Substitutions in a minibinder against a Nostoc CHAT domain-containing protein

The target is a CHAT domain-containing protein from Nostoc sphaeroides.

Target sequence: MEGKQKQTDYMSKEYRNFKIALAIAQEIKDRQLEANALASLGSAYSSLEDYPKAIDYQEQSLAIALRVDSSVKTAEILTIYTFYQF

Starting binder: SELLNVIKRNIKRMKETVKEKGVSKKQVSKIFKKTHEKFEAKAKQGPLTAEDFEEIFNEAIEEIKKLN

Predicted structure:
Amino acid sequence: MEGKQKQTDYMSKEYRNFKIALAIAQEIKDRQLEANALASLGSAYSSLEDYPKAIDYQEQSLAIALRVDSSVKTAEILTIYTFYQF
Amino acid sequence: SELLNVIKRNIKRMKETVKEKGVSKKQVSKIFKKTHEKFEAKAKQGPLTAEDFEEIFNEAIEEIKKLN
């Protein structure tokens, strides 16, 4: 219980920071930054054990990584995306 | 996107194979690690293609089928 409460507090701060990063990336049309922010949001939701949202954000990140032909980023995101399915 | 659909279809096939074999996440963890390493190696050679996804996921599925 104690560790779960502290983890939730940390995730609230990180969630806000990642949402800001995502908004900036979308405004300036930086697809690499956008994919990074989405993947970070997915990780934050995974830490909250909200796997449906974690999967959704990781899928969005994966779609961008595939579009911008970022092969190494695609492999990284794919591993996380696959793991969360099981 | 075509590549995303290929990825999602193959992950569905892997989930179905795991369910059919009745194996646990722990039993398949080494296969997932190996699969990640294959994707990483291919990614260093160039853009991942639909053929790369099909090949590597098929290899993982065949490895899962060999459990037990």
């Amino acid at each position: 219980m104690e560790g779960k409460q502290k983890q939730t507090d940390y995730m609230s701060k990180e969630y806000r920071n990642f949402k800001i990063a995502l908004a900036i990336a979308q405004e300036i049309k930086d697809r690499q930054l956008e994919a990074n922010a989405l993947a970070s949001l997915g990780s934050a939701y995974s830490s909250l054990e909200d796997y449906p949202k974690a999967i959704d954000y990781q899928e969005q990140s994966l779609a961008i990584a595939l579009r911008v032909d970022s092969s190494v980023k695609t492999a990284e995101i794919l591993t996380i995306y696959t793991f969360y399915q099981f | 996107s075509e590549l995303l659909n290929v990825i999602k279809r193959n992950i569905k096939r892997m989930k179905e194979t795991v369910k059919e074999k009745g194996v646990s996440k722990k039993q398949v963890s080494k296969i997932f690690k190996k699969t990640h390493e294959k994707f990483e190696a291919k990614a260093k050679q160039g853009p991942l293609t639909a053929e790369d996804f099909e090949e590597i996921f098929n290899e993982a599925i065949e490895e899962i089928k060999k459990l037990n």

All structures and binding effects here are computed predictions, not laboratory measurements.

The first variant combines K25I, G46H and F53H. Binder Lys25 touches target Phe83 and Phe86, the Gly46 backbone hydrogen-bonds to target Ser71, and Phe53 rests on target Leu66 and Leu78. The combination probably impairs binding, so the starting design remains the template for further substitutions. No reliable pose emerges. A polar histidine may suit the leucines poorly, but its effect is not isolated.

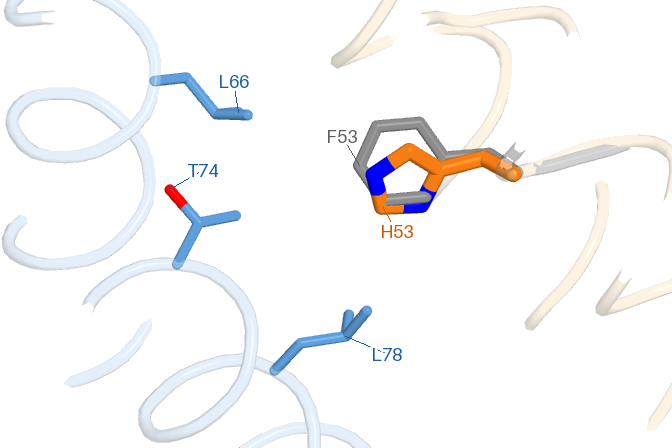
F53H, with the variant overlaid on the earlier pose, near target Leu66, Thr74 and Leu78 (old side chain gray, new orange, target blue). Here and below, any dashes link polar atoms that lie close in one sampled model; a bond that most other predictions lack is treated as absent in the text.

Next is F32Q, in the binder's second helix, where Phe32 touches target Phe86. The predicted call is that it does essentially nothing to binding, and it is not kept. Gln32 still touches Phe86 and adds a hydrogen bond to the backbone of target Thr82, which may offset the loss of the aromatic ring.

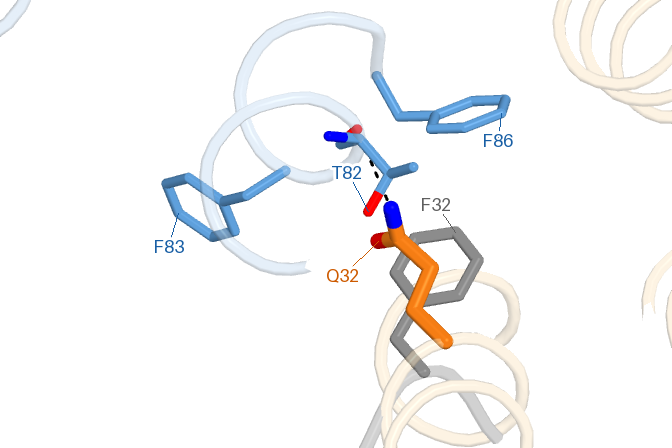
F32Q near target Thr82, Phe83 and Phe86.

L48F changes a binder loop residue that leans on target Thr74. The variant's predicted grip tightens, and it becomes the template. Phe48 keeps Thr74 and also reaches target Leu78, so the larger ring plausibly covers more nonpolar surface. The binder's Gly46 backbone also gains a hydrogen bond to target Ser70, while its Leu3 and Leu4 slip off target Leu66.

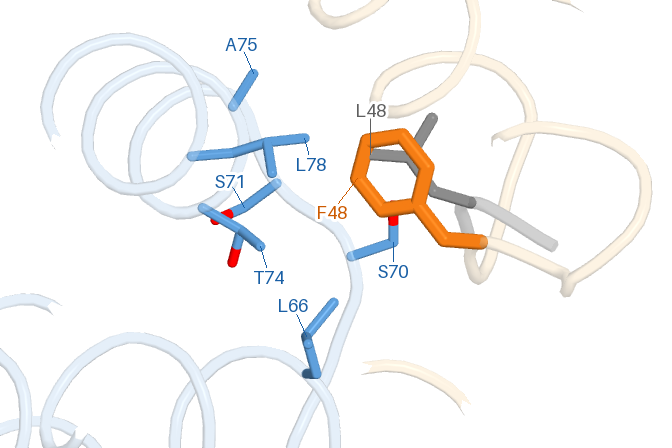
L48F near target Leu66, Ser70, Ser71, Thr74, Ala75 and Leu78.

As for M14L, in the first helix where Met14 touches target Phe86, the modelled binder ends up binding about as well as before. Leu14 makes the same contact, suggesting that either nonpolar side chain serves. Met14 stays.

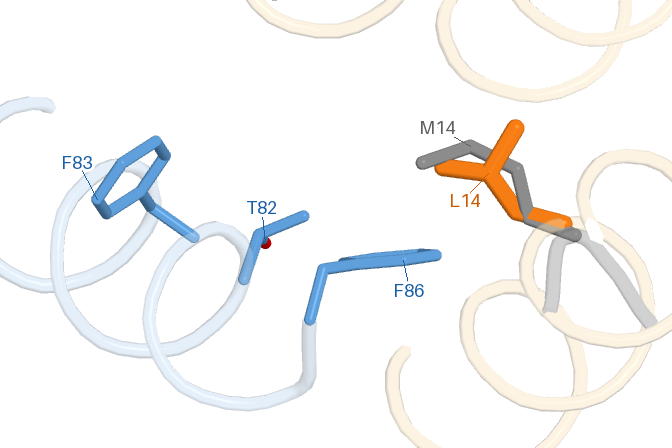
M14L near target Thr82, Phe83 and Phe86.

I11V shortens binder Ile11, which sits against target Tyr81, Thr82 and Gln85. Against the template, it is predicted to make a poorer binder and is dropped. Val11 retains Thr82 and Gln85 but loses Tyr81. Valine is one carbon smaller, and that missing reach likely matters.

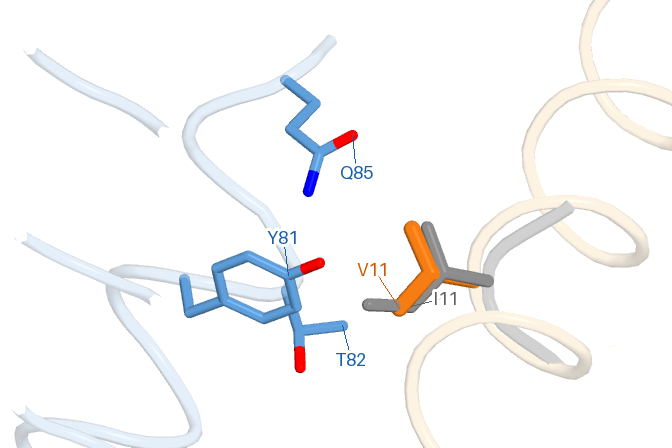
I11V near target Tyr81, Thr82 and Gln85.

F32L returns to binder Phe32, which now touches both Phe83 and Phe86 of the target. It probably makes no difference to binding, and the template stands. Leu32 contacts the same rings. Together with the glutamine result, this suggests that the position does not need an aromatic side chain.

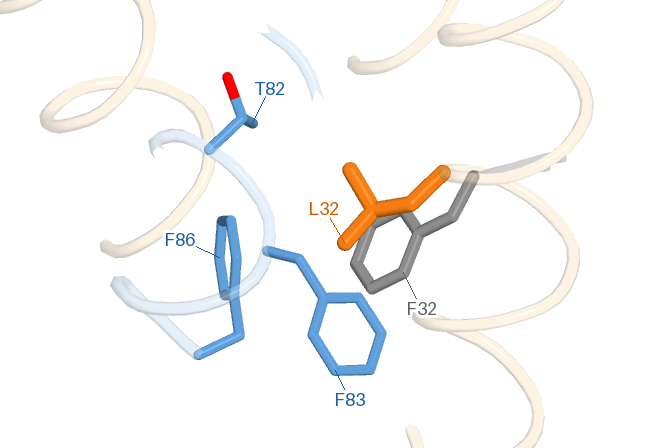
F32L near target Thr82, Phe83 and Phe86.

I11L, H36I and F48I come together. Binder Ile11 meets target Tyr81, Thr82 and Gln85, His36 hydrogen-bonds to target Thr79, and Phe48 covers target Thr74 and Leu78. The prediction is sharply reduced binding, with no dependable pose, and the set is dropped. Isoleucine can supply neither the histidine's hydrogen bond nor the phenylalanine's broad face, though no single substitution can be blamed.

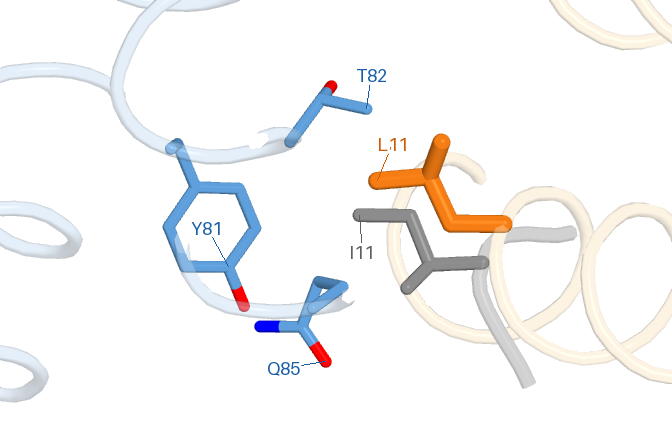
I11L near target Tyr81, Thr82 and Gln85.

F57L alters the third helix, where Phe57 touches target Thr82 in this template and touched target Leu78 at the start. The predicted grip loosens greatly, so Phe57 stays. The model cannot place the variant with confidence. Since leucine is also hydrophobic, the ring's size or shape seems to matter, perhaps supporting the binder's own helices as well as the interface.

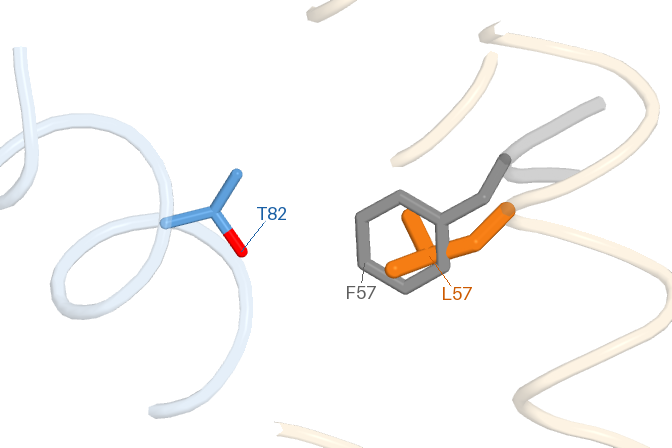
F57L near target Thr82.

K42E reverses the charge of a second-helix residue that has no steady contact with the target. The binder is expected to bind about as well as before, and Lys42 stays. Glu42 makes no steady contact either, which likely explains why the charge matters so little.

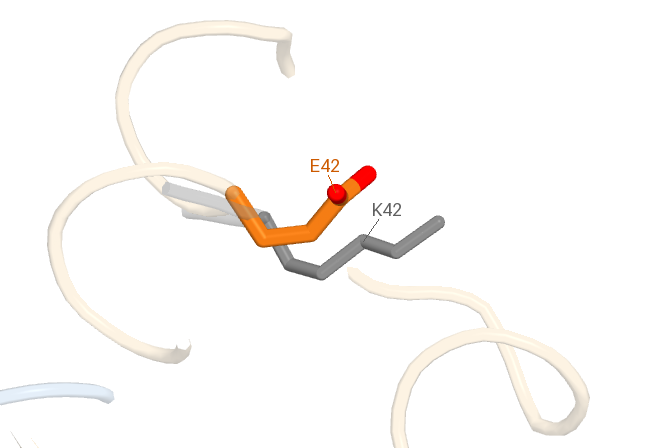
K42E, with no target residue close enough to draw.

E40M replaces binder Glu40, which only grazes target Val72 and Ala75. It is predicted to leave a better binder and is carried forward. Met40 settles onto Ala75, and a flexible nonpolar chain plausibly suits this patch better than a carboxylate. Binder Leu3 and Leu4 also return to target Leu66, but they did so with K42E too, without benefit.

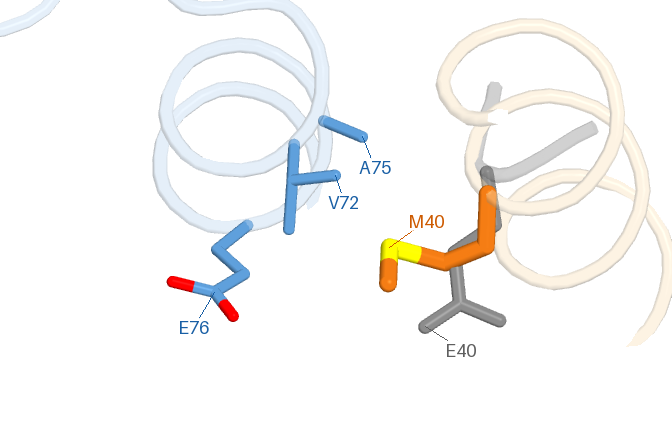
E40M near target Val72, Ala75 and Glu76.

L3M, I7T and K15R all lie in the first helix. Binder Leu3 touches target Leu66, Ile7 nestles among target Leu62, Leu66 and Leu78, and Lys15 lies against target Phe86. Together they probably impair binding severely, and none is kept. There is no trustworthy pose to inspect. A small polar threonine among leucines is a reasonable suspect, but it is not tested alone.

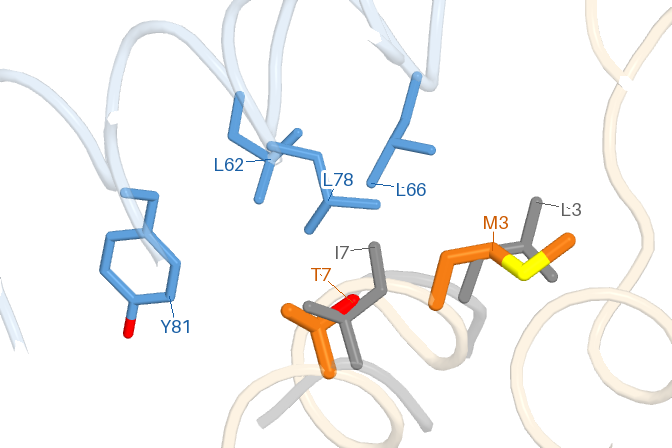
I7T and L3M near target Leu62, Leu66, Leu78 and Tyr81.

Next come F32H, A43N and F57E. Binder Phe32 touches target Phe83 and Phe86, Ala43 fits against target Ser71 and Val72, and Phe57 rests on target Leu78. The predicted call is a large loss of binding, with no settled pose, and the template stands. A charge beside Leu78 is likely costly, which fits the earlier sensitivity of position 57, although the other substitutions may contribute.

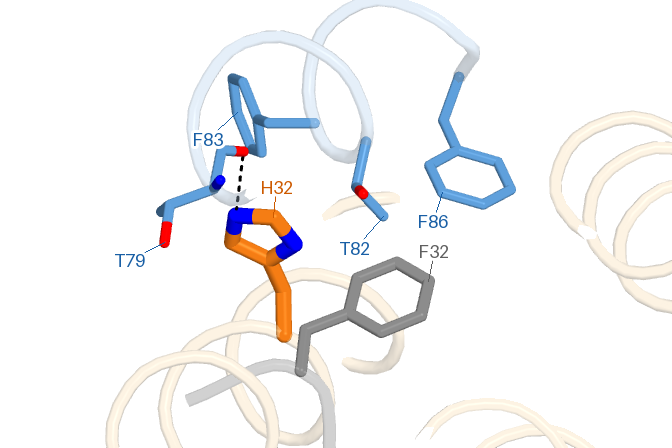
F32H near target Thr79, Thr82, Phe83 and Phe86.

L3K, F32Q and F39L replace binder residues that touch, respectively, target Leu66, the Phe83 and Phe86 pair, and Leu78. The modelled grip tightens, and all of them enter the template. Lys3 still lies along Leu66 and forms a salt bridge with target Asp69. Gln32 hydrogen-bonds to the Thr82 backbone and touches Phe83, while Leu39 keeps Leu78. The binder's backbone hydrogen bond to target Ser71 passes from Gly46 to Ala43, and Met40 leaves target Ala75. The salt bridge is an appealing explanation, since F32Q alone was neutral on the starting design, but the gain can only be credited to the set.

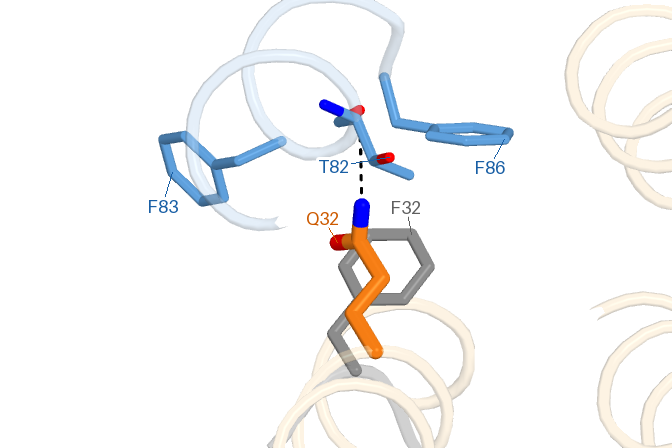
F32Q near target Thr82, Phe83 and Phe86.

As for L4F, where binder Leu4 meets target Glu59, Leu62 and Leu66, the binder is predicted to end up binding far worse. Leu4 stays. Phe4 touches the same residues, but binder Lys8 loses its contact and salt bridge with Glu59. The bulkier ring may crowd this end of the interface and disturb the neighboring charge pair.

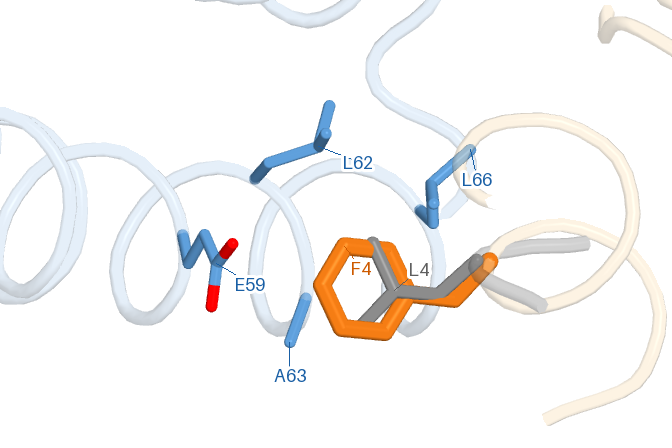
L4F near target Glu59, Leu62, Ala63 and Leu66.

L4I swaps the same leucine, still against target Glu59, Leu62 and Leu66, for its isomer. It is predicted to leave a poorer binder and is dropped. Ile4 keeps Leu62 and picks up target Ala63, but loses Glu59 and Leu66. The size is unchanged, so branching closer to the backbone probably spoils the fit.

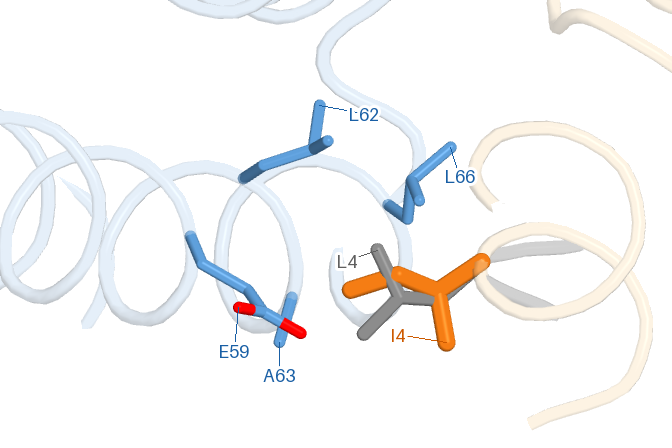
L4I near target Glu59, Leu62, Ala63 and Leu66.

L4N, F48Q and F57V are combined. Binder Leu4 contacts target Glu59, Leu62 and Leu66, Phe48 covers target Ser71, Thr74 and Ala75, and Phe57 touches target Leu78. The set probably impairs binding heavily and is not kept. No credible pose emerges. Each substitution removes nonpolar surface at a position that has already proved influential, so all may contribute.

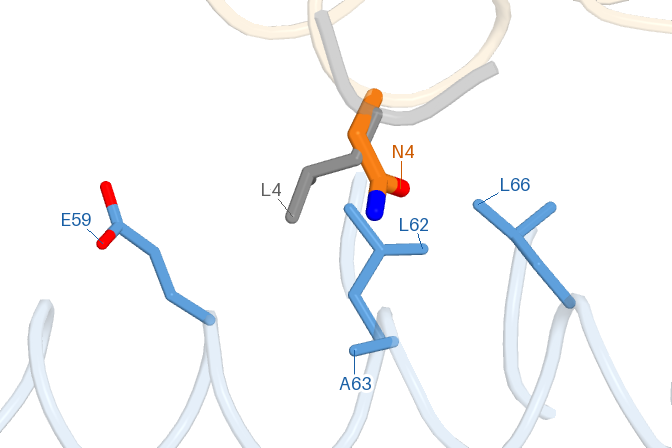
L4N near target Glu59, Leu62, Ala63 and Leu66.

The best design carries L3K, F32Q, F39L, E40M and L48F. It is predicted to bind far better than the start, with a confidently modelled interface.

Final binder: SEKLNVIKRNIKRMKETVKEKGVSKKQVSKIQKKTHEKLMAKAKQGPFTAEDFEEIFNEAIEEIKKLN

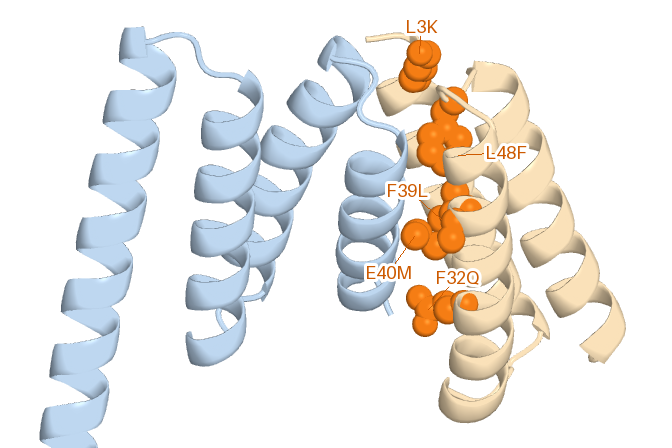
The final complex, with the target pale blue, the binder pale orange and the substituted side chains as orange spheres.

The predictions favor well-fitted nonpolar side chains over the target's Leu62, Leu66 and Leu78, supplied by binder Leu4, Ile7, Leu39, Phe53 and Phe57. Position 4 prefers leucine to phenylalanine or isoleucine, and position 57 prefers phenylalanine to leucine. Position 11 benefits from isoleucine's reach toward target Tyr81, and position 48 from an aromatic ring near target Thr74. Methionine is favored over glutamate at position 40, although its contact does not persist in the final model.

Polar contacts accompany this packing: binder Lys3 with target Asp69, Lys8 with Glu59, His36 with Thr79, and Gln32 with the Thr82 backbone. None is shown to improve predicted binding on its own. Binder positions 14, 32 and 42 tolerate the single substitutions tried. The models argue against shrinking Ile11 or Phe57, against reshaping Leu4 and, less certainly because the evidence comes from combined substitutions, against putting polar or charged groups into the middle of the target's leucine patch.